# Reshaping a nanobody against HypD

The target is the hydrogenase maturation factor HypD from Rhodobacter capsulatus: MKFASEFRDPALAKGLLAEIARLADQIGATAEKPVHIMEICGGHTHSIFRYGLDKLIHPGIEFIHGPGCPVCVLPRARVDECIEIAGRPEVIFCTFGDAMRVPGSKLSLMQAKAAGADIRMVYSPLDALELARRNPGREVVFFGLGFETTTPSTALAIQQAAREGLANFSVFCNHITVPEPIRALLDDPYMRLDGFIGPGHVSMVIGIHPYDFIAEDYGKPLVVAGFEPTDLLQSVLMVLRQISQGRAAIENQYARVVPEHGNRVSLAAIADVYERRPSFEWRGLGEIDASGLRIRAAYRAHDAEEKFGVGYAGQRAAVEEAEGCACGAVMTGRMKPVACAQFGKGCTPEMPLGALMVSSEGACAAYWQYGGARAAE

The starting nanobody, numbered sequentially along its chain: QVQLQESGGGLVQPGGSLRLSCAASGFTFSSYGMSWVRQAPGEGREWVSSISYSGSSTYYADSVKGRFTIARDNVKNTLYLLMDSLKSDDTAVYYCAKDMYSSWLGPFDYWGQGTQVTVSS

This is the structural model for those sequences.
């Protein structure tokens, strides 16, 4: 059984693979001198490994797994700050499930829950808002984690809490933006990136024009892609066409879903609630200017950093990565997950040492789930 | 701290010209799109013009096309609006607005205090 035959349209997939191979050969791409294409979004990373696109595609094409998984870039220090807040007896700490297993310096949120902290898994910021209504004697704190796909719903919950005068709801804001880490990666003299698969879900919110600097300033093509295997194959083909033609532009393969200028209502909510932090820490990437969001002074009553004096409102301690964890090298494309000394030994999905092993969208988790089984085949 | 400071407004006769400036500080000016938005007395805010982060793309509301020119100086961190052939309908407070991203259509995360433009004989 071939992975291409598992696609919704196997004939289209075979045609796309053939054309990709033709252009890769025309460009002179080989396993020794590959074309490096970064998929920014963790959803694309997951789809690539699930359908084996990394194995089906021409050996001169190398995928680089980008920083578009918010759990994957969550610093240990931010996990420690979550645990500090959640350890307060008055606090109900609400988080998405994926974040619960990310290692802090001593504990994960899941381990803190087992030790007695009132930590609850929620599926939206509205669940946390409802908890605050039902528990007026408690402080309900929502962990605001994610890129622009999730930022609007958190903003709407903050706006609603303010309208209701709901004083016991706050957000520990760890919302981040997509363009700024891409610029940081392109400025890294050790990074060699020839093109990009742009995020599908983030781009539904922000549109395609926030990426214009990638083409204009760095001369690199970016294609905003859907998540179906044929969407990804078509997007790779579009990147290769630009490279073969010596051009760089931002193209929208996912135009059936992604509006050119994004979602105006969502963007208005983001601009109302948040402002950019001067600098923000990214696990494996360091400090990146203007890449994190903080809650505006107008909504200060709903800012957990201000309310509890933690994080950027408090004194931040330097927190080193776990000994032997190579998350930074994997995220920047300097190392494959299987080359990490801890992979499958000290770092497993059940016992993750690093953040990339936690989410199914993380490169290490994807290799664990799909890479080993497919390699044995 | 992000600051946007408009200047160059004033009283002018119909058909006259003005040059508005917006001095920016507290952020990397060259990373973000910028816009001019105006508000006449008793009216809502009206988008006037936008410019991309590099200055490579400019956009204008239909009501000002051909009369207004937006520009930016990324070395001096200054946004400009050159207004020619002014009409009484151009009377408004003019605001400088920072795009949250490198694009040009918003959202706008910071606004200046505004500068008054009055067109009357």
């Amino acid at each position: 059984m071939k992975f291409a035959s598992e696609f919704r349209d196997p004939a289209l997939a075979k045609g796309l693979l053939a054309e990709i191979a033709r252009l890769a050969d025309q460009i002179g791409a080989t396993a020794e001198k590959p074309v490096h294409i970064m998929e920014i979004c963790g959803g694309h990373t997951h789809s690539i490994f699930r359908y084996g696109l990394d194995k089906l595609i021409h050996p001169g094409i190398e995928f680089i797994h980008g920083p578009g998984c918010p759990v994957c870039v969550l610093p240990r220090a931010r996990v420690d700050e979550c645990i500090e807040i959640a350890g307060r007896p008055e606090v109900i700490f609400c988080t998405f499930g994926d974040a619960m297993r990310v290692p802090g310096s001593k504990l994960s949120l899941m381990q803190a829950k087992a030790a007695g902290a009132d930590i609850r898994m929620v599926y939206s910021p509205l669940d946390a808002l409802e908890l605050a209504r039902r528990n007026p004697g408690r402080e309900v704190v929502f962990f605001g984690l994610g890129f622009e796909t999730t930022t609007p719903s958190t903003a709407l919950a903050i706006q609603q809490a303010a309208r209701e005068g709901l004083a016991n709801f706050s957000v520990f804001c760890n919302h981040i933006t997509v363009p700024e880490p891409i610029r940081a990666l392109l400025d890294d003299p050790y990074m060699r990136l020839d093109g990009f698969i742009g995020p599908g879900h983030v781009s539904m919110v922000i549109g395609i024009h926030p990426y214009d600097f990638i083409a204009e300033d760095y001369g690199k093509p970016l294609v905003v892609a859907g998540f179906e295997p044929t969407d990804l194959l078509q997007s790779v083909l579009m990147v290769l066409r630009q490279i073969s033609q010596g051009r760089a532009a931002i193209e929208n393969q996912y135009a059936r879903v992604v509006p050119e200028h994004g979602n105006r209502v969502s963007l208005a909510a983001i601009a109302d609630v948040y402002e950019r932090r001067p600098s923000f820490e990214w696990r494996g990437l360091g400090e990146i200017d203007a890449s994190g969001l903080r809650i505006r002074a107008a909504y200060r009553a709903h800012d957990a950093e201000e309310k509890f004096g933690v994080g950027y409102a408090g004194q931040r301690a330097a927190v080193e990565e776990a000994e032997g964890c190579a998350c930074g090298a994997v995220m920047t494309g300097r190392m494959k997950p299987v080359a990490c000394a801890q992979f499958g030994k000290g770092c497993t999905p059940e016992m993750p040492l690093g953040a990339l092993m936690v989410s199914s969208e993380g490169a290490c988790a994807a290799y664990w789930q799909y890479g080993g089984a497919r390699a044995a085949e | 701290q992000v600051q946007l400071q408009e200047s160059g407004g004033g009283l002018v006769q119909p058909g006259g010209s003005l040059r508005l400036s917006c001095a920016a500080s507290g952020f990397t000016f060259s990373s973000y799109g910028m816009s001019w938005v105006r508000q006449a007395p008793g009216e809502g805010r009206e988008w006037v013009s936008s410019i991309s982060y590099s200055g490579s793309s400019t956009y204008y509301a239909d009501s000002v096309k051909g009369r207004f020119t937006i520009a930016r100086d990324n070395v001096k961190n200054t946004l400009y609006l050159l207004m020619d052939s002014l009409k009484s309908d151009d009377t408004a407070v003019y605001y400088c607005a920072k795009d949250m991203y490198s694009s040009w259509l918003g959202p706008f995360d910071y606004w200046g205090q505004g500068t008054q433009v009055t067109v009357s004989s």

Nothing here was measured; all structures and effects on binding are computed predictions.

## CDR2 and the middle of CDR3

Step 1 combines Y53V, S56Y, S102L and P107L, a large predicted loss for binding. Originally, the binder's Tyr53, Ser56 and Ser102 hydrogen-bond to HypD's Asp217, Glu216 and Pro210 backbone, respectively, while its Pro107 rests on target Leu267 and Ala271. The variant cannot be placed reliably, so its contacts explain nothing. The starting design remains the incumbent.

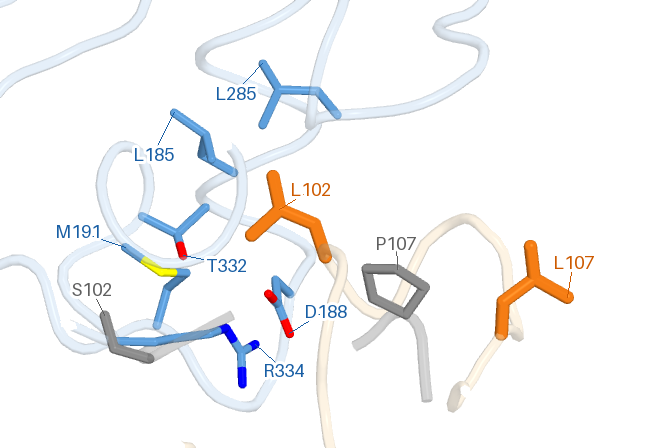
S102L and P107L near target Leu185, Asp188 and Met191, with the old binder overlaid on the new pose (old side chains gray, new orange, target blue). Throughout, dashed lines are the polar contacts of just the one model drawn; the text goes by what most predictions agree on, which may be fewer bonds.

In step 2, the predicted effect of S54R, S57K, S103T and L105E on binding is favorable. In CDR2, Arg54 adds a salt bridge to target Asp217, and previously idle position 57 gains one to target Asp212. In CDR3, Thr103 keeps serine's contacts, while Glu105 trades leucine's packing on target His261 for a backbone hydrogen bond to target Arg264. Positive charges facing an acidic helix plausibly help, though no substitution is isolated. All four carry forward.

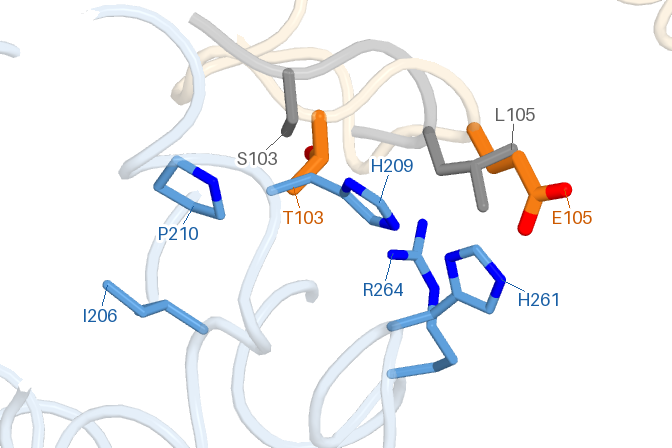
S103T and L105E beside target His209, Pro210, His261 and Arg264.

Computed against the incumbent, step 3's Y101Q and E105Q come out strongly negative for binding. Binder Tyr101 hydrogen-bonds to target Glu148 and lies against target Ile206 and Pro210; glutamine retains only the proline contact. Binder Gln105 gains contacts with target His209 and His261, so the missing tyrosine is the likelier cause. Neither is kept.

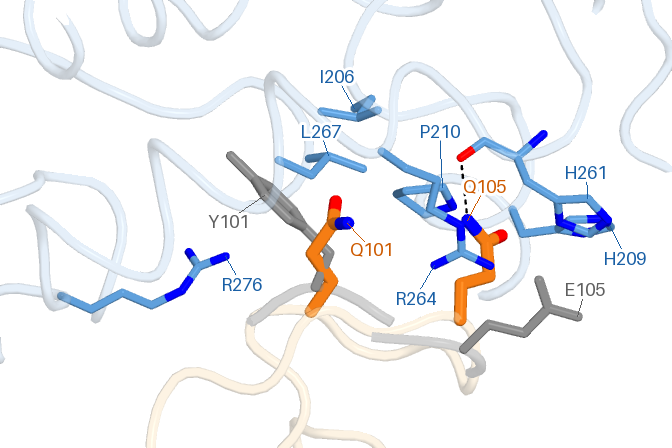
Y101Q and E105Q among target Ile206, His209, Pro210 and His261.

Step 4, Y53R with R54H and Y101F, is a large predicted loss. It removes the ring lying on target Phe213, the arginine paired with target Asp217 and the hydroxyl that can bond to target Glu148. Any of these could matter, but no dependable bound structure emerges to distinguish them. The incumbent stays.

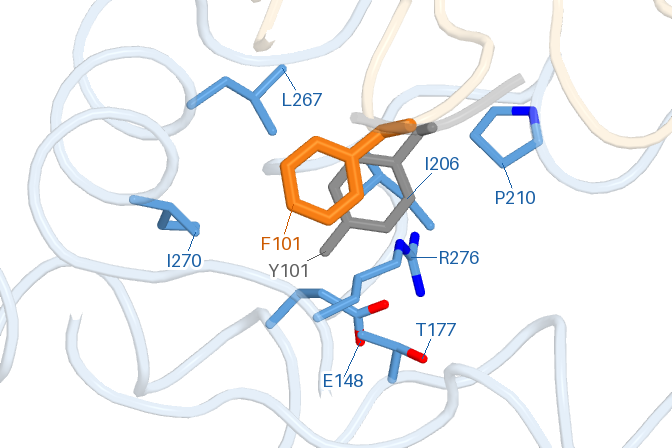
Y101F with target Glu148, Ile206 and Pro210.

## CDR1 and the charged contacts of CDR2

For step 5's T28K, S31D and T103I, the modelled effect on binding is essentially null. Binder position 28 has no steady partner before or after, while Asp31 turns a glancing contact with target Arg183 into a salt bridge. Binder Ile103 leaves target His209 and reaches target Ile206, His261 and Leu267. Extra contacts bring no evident benefit, and the set is dropped.

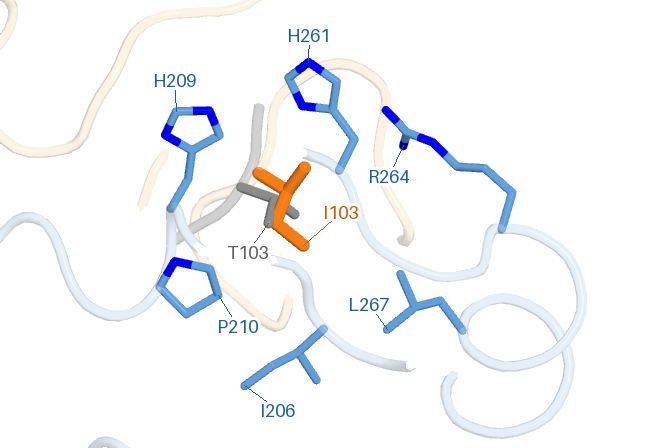
T103I among target Ile206, Pro210, His261 and Leu267.

In step 6, T28K, S31D and K57R compute as slightly positive for binding. Binder Asp31 again pairs with target Arg183, and binder Lys28 stays free. Arginine at 57 bridges both Asp212 and Glu216 of HypD, where lysine reached only the former. Its broad charged group may help, but the margin is small. This becomes the incumbent.

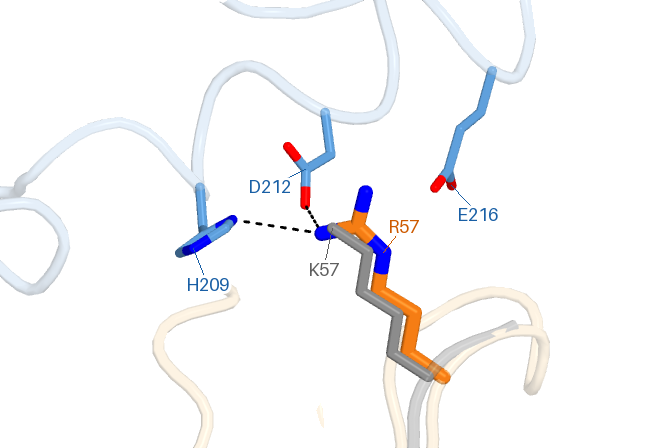
K57R beside target His209, Asp212 and Glu216.

## CDR3 against the target's helices

Step 7, R57K with S102L, is predicted to be binding-neutral. Binder Lys57 holds both salt bridges here, so the double pairing does not require arginine. Binder Leu102 settles on target Pro210 and Phe213, where serine only grazed the surface, but the bridge to target Arg183 disappears. These changes may offset each other, and neither substitution is kept.

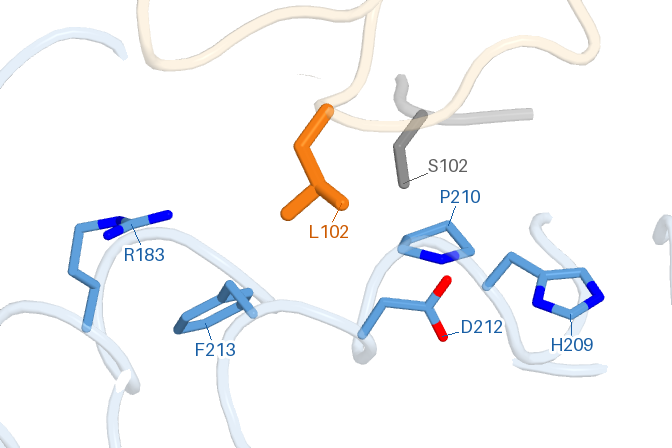
S102L near target His209, Pro210 and Phe213.

The prediction for step 8's R57K, Y59W and M100F shows little effect on binding. Binder Met100 touches target Ile270; phenylalanine also covers target Ala271, Arg276 and Leu293. Meanwhile, binder Lys57 bridges only to target Glu216, and position 59 remains without a steady contact. The ring appears to fit, but the incumbent stands.

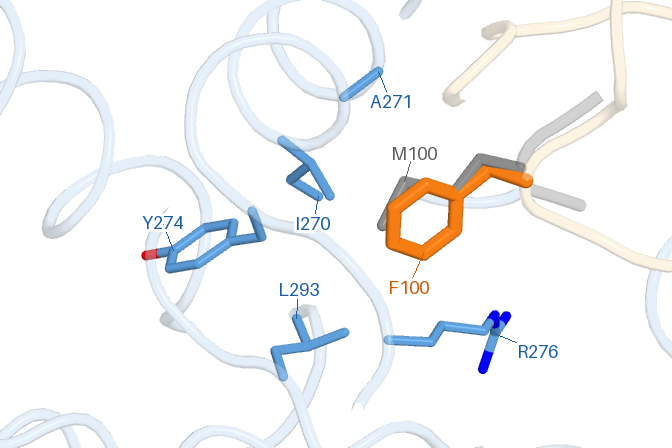
M100F against target Ile270, Ala271, Arg276 and Leu293.

Computed against the incumbent, step 9's R57K and S102Q are flat for binding. Binder Lys57 preserves both salt bridges, and binder Gln102 reaches target Phe213. As with leucine, a longer side chain at 102 adds contact without clear reward, suggesting a tolerant position. Nothing carries forward.

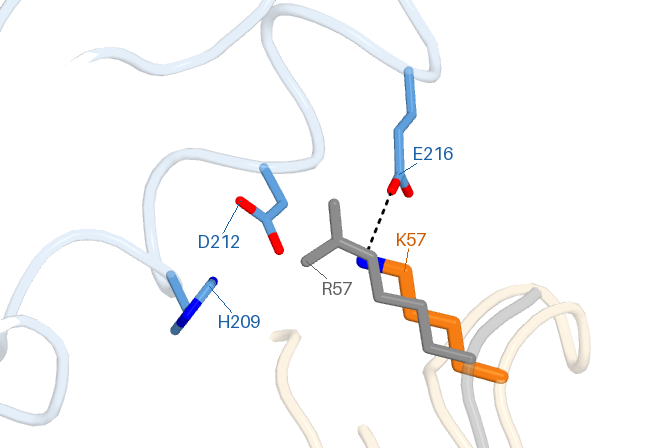
R57K beside target His209, Asp212 and Glu216.

Step 10 joins R57K, M100F and P107A, a predicted gain for binding. Binder Phe100 adds packing on target Arg276 and Leu293 while retaining its backbone hydrogen bond to that arginine. Binder Ala107 keeps proline's contact with target Leu267 but releases target Ala271. In CDR2, Lys57 exchanges its bridge to target Glu216 for a hydrogen bond to target His209, and binder Ser56 takes up that glutamate. The bridge to target Arg183 is lost.

Since R57K and M100F gave no gain alongside Y59W, a smaller, less constrained residue at 107 may help the loop settle, though P107A is not tested alone. All three enter the incumbent.

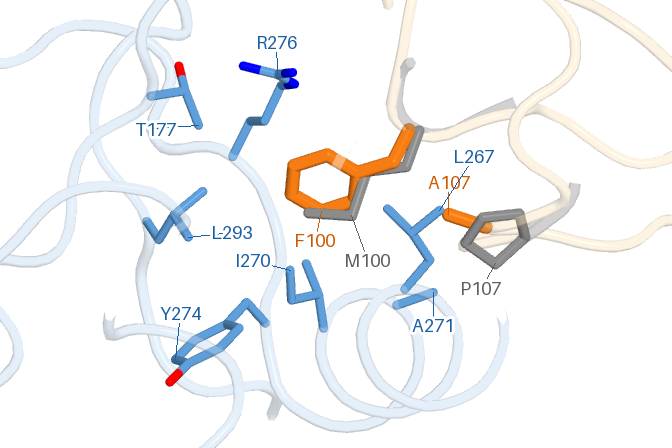
M100F and P107A with target Leu267, Ile270, Arg276 and Leu293.

## The framework and the flanking loop positions

In step 11, the expected effect of E43K and G44E on binding is about nil. Neither framework position has a steady contact with HypD before or after, so the altered charges probably lie too far away to matter. The incumbent is unchanged.

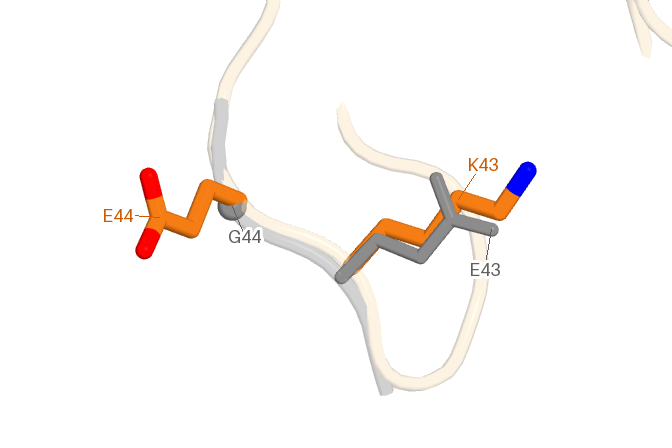
E43K and G44E, with no target residue close enough to draw.

Step 12's S35H and A107P compute as flat for binding. Binder position 35 engages nothing steadily as serine or histidine, and the restored proline regains target Ala271. The bridge to target Arg183 returns, while binder Tyr101 loses some packing. Proline's return without clear cost cautions against crediting alanine alone for step 10. Neither substitution is adopted.

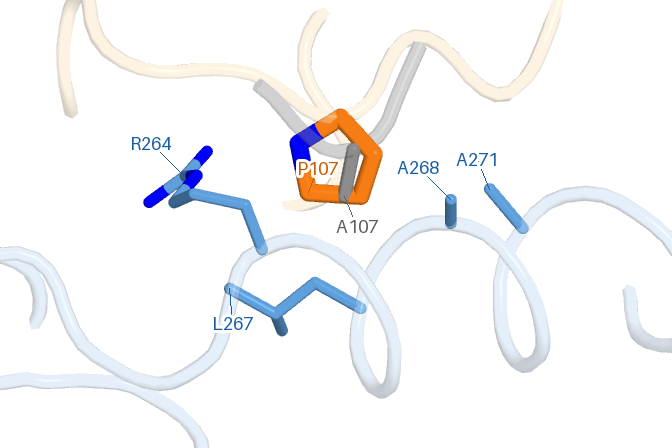
A107P near target Arg264, Leu267 and Ala271.

Step 13, W104H with A107P, is a predicted loss for binding. Binder Trp104 hydrogen-bonds through its backbone to target His261; histidine loses that bond and leans on target His209 instead. Proline makes the same contacts as in the neutral step 12, which points toward W104H. Perhaps the larger ring holds the backbone in position. The incumbent stays.

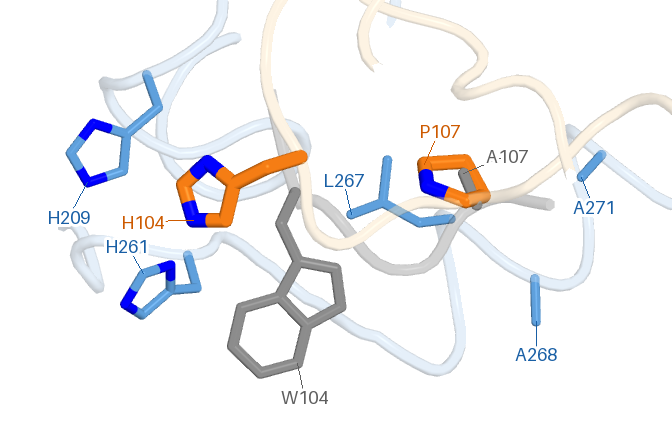
W104H and A107P with target His209, His261, Leu267 and Ala271.

For step 14's G33Y and A107P, the predicted effect on binding is unfavorable. Proline again reaches target Ala271. Binder Tyr33 packs against and hydrogen-bonds to target Asp212, where glycine had no steady partner. However, binder Tyr53 loses its hold on target Asp217, and binder Arg54 loses its bond to the backbone of target Glu216. The added bulk probably displaces CDR2. Both substitutions are discarded.

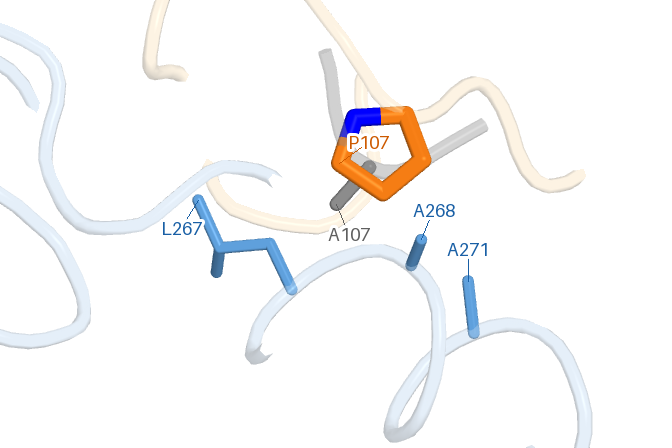
A107P beside target Leu267, Ala268 and Ala271.

## The whole interface

The best design comes from step 10 and carries T28K, S31D, S54R, S57K, M100F, S103T, L105E and P107A. Its interface is modelled confidently, and it is predicted to bind far better than the starting nanobody: QVQLQESGGGLVQPGGSLRLSCAASGFKFSDYGMSWVRQAPGEGREWVSSISYRGSKTYYADSVKGRFTIARDNVKNTLYLLMDSLKSDDTAVYYCAKDFYSTWEGAFDYWGQGTQVTVSS

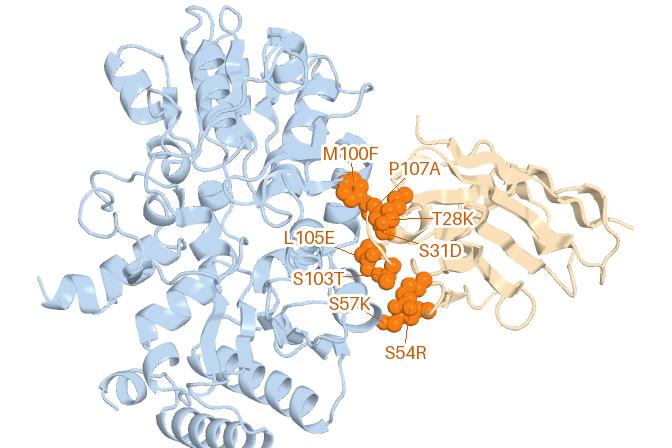
The final complex, with HypD pale blue, the binder pale orange and side chains that differ from the start as orange spheres.

The predictions favor a CDR2 that complements HypD's acidic Asp212, Glu216 and Asp217, with arginine at 54, lysine or arginine at 57, and hydrogen bonds from the binder's Tyr53 and Ser56. In CDR3 they favor aromatic residues: Phe100 over target Ile270 and Leu293, binder Tyr101 combining nonpolar packing with a bond to target Glu148, and binder Trp104 beside target His261. Alanine suits binder position 107, although proline can be tolerated, and enlarging 102 or 103 shows no clear benefit.

Because substitutions came in groups, these assignments are inferences. The predictions argue against replacing the binder's Tyr53, Tyr101 or Trp104, and against bulk at position 33 that gains a new contact at the expense of established ones.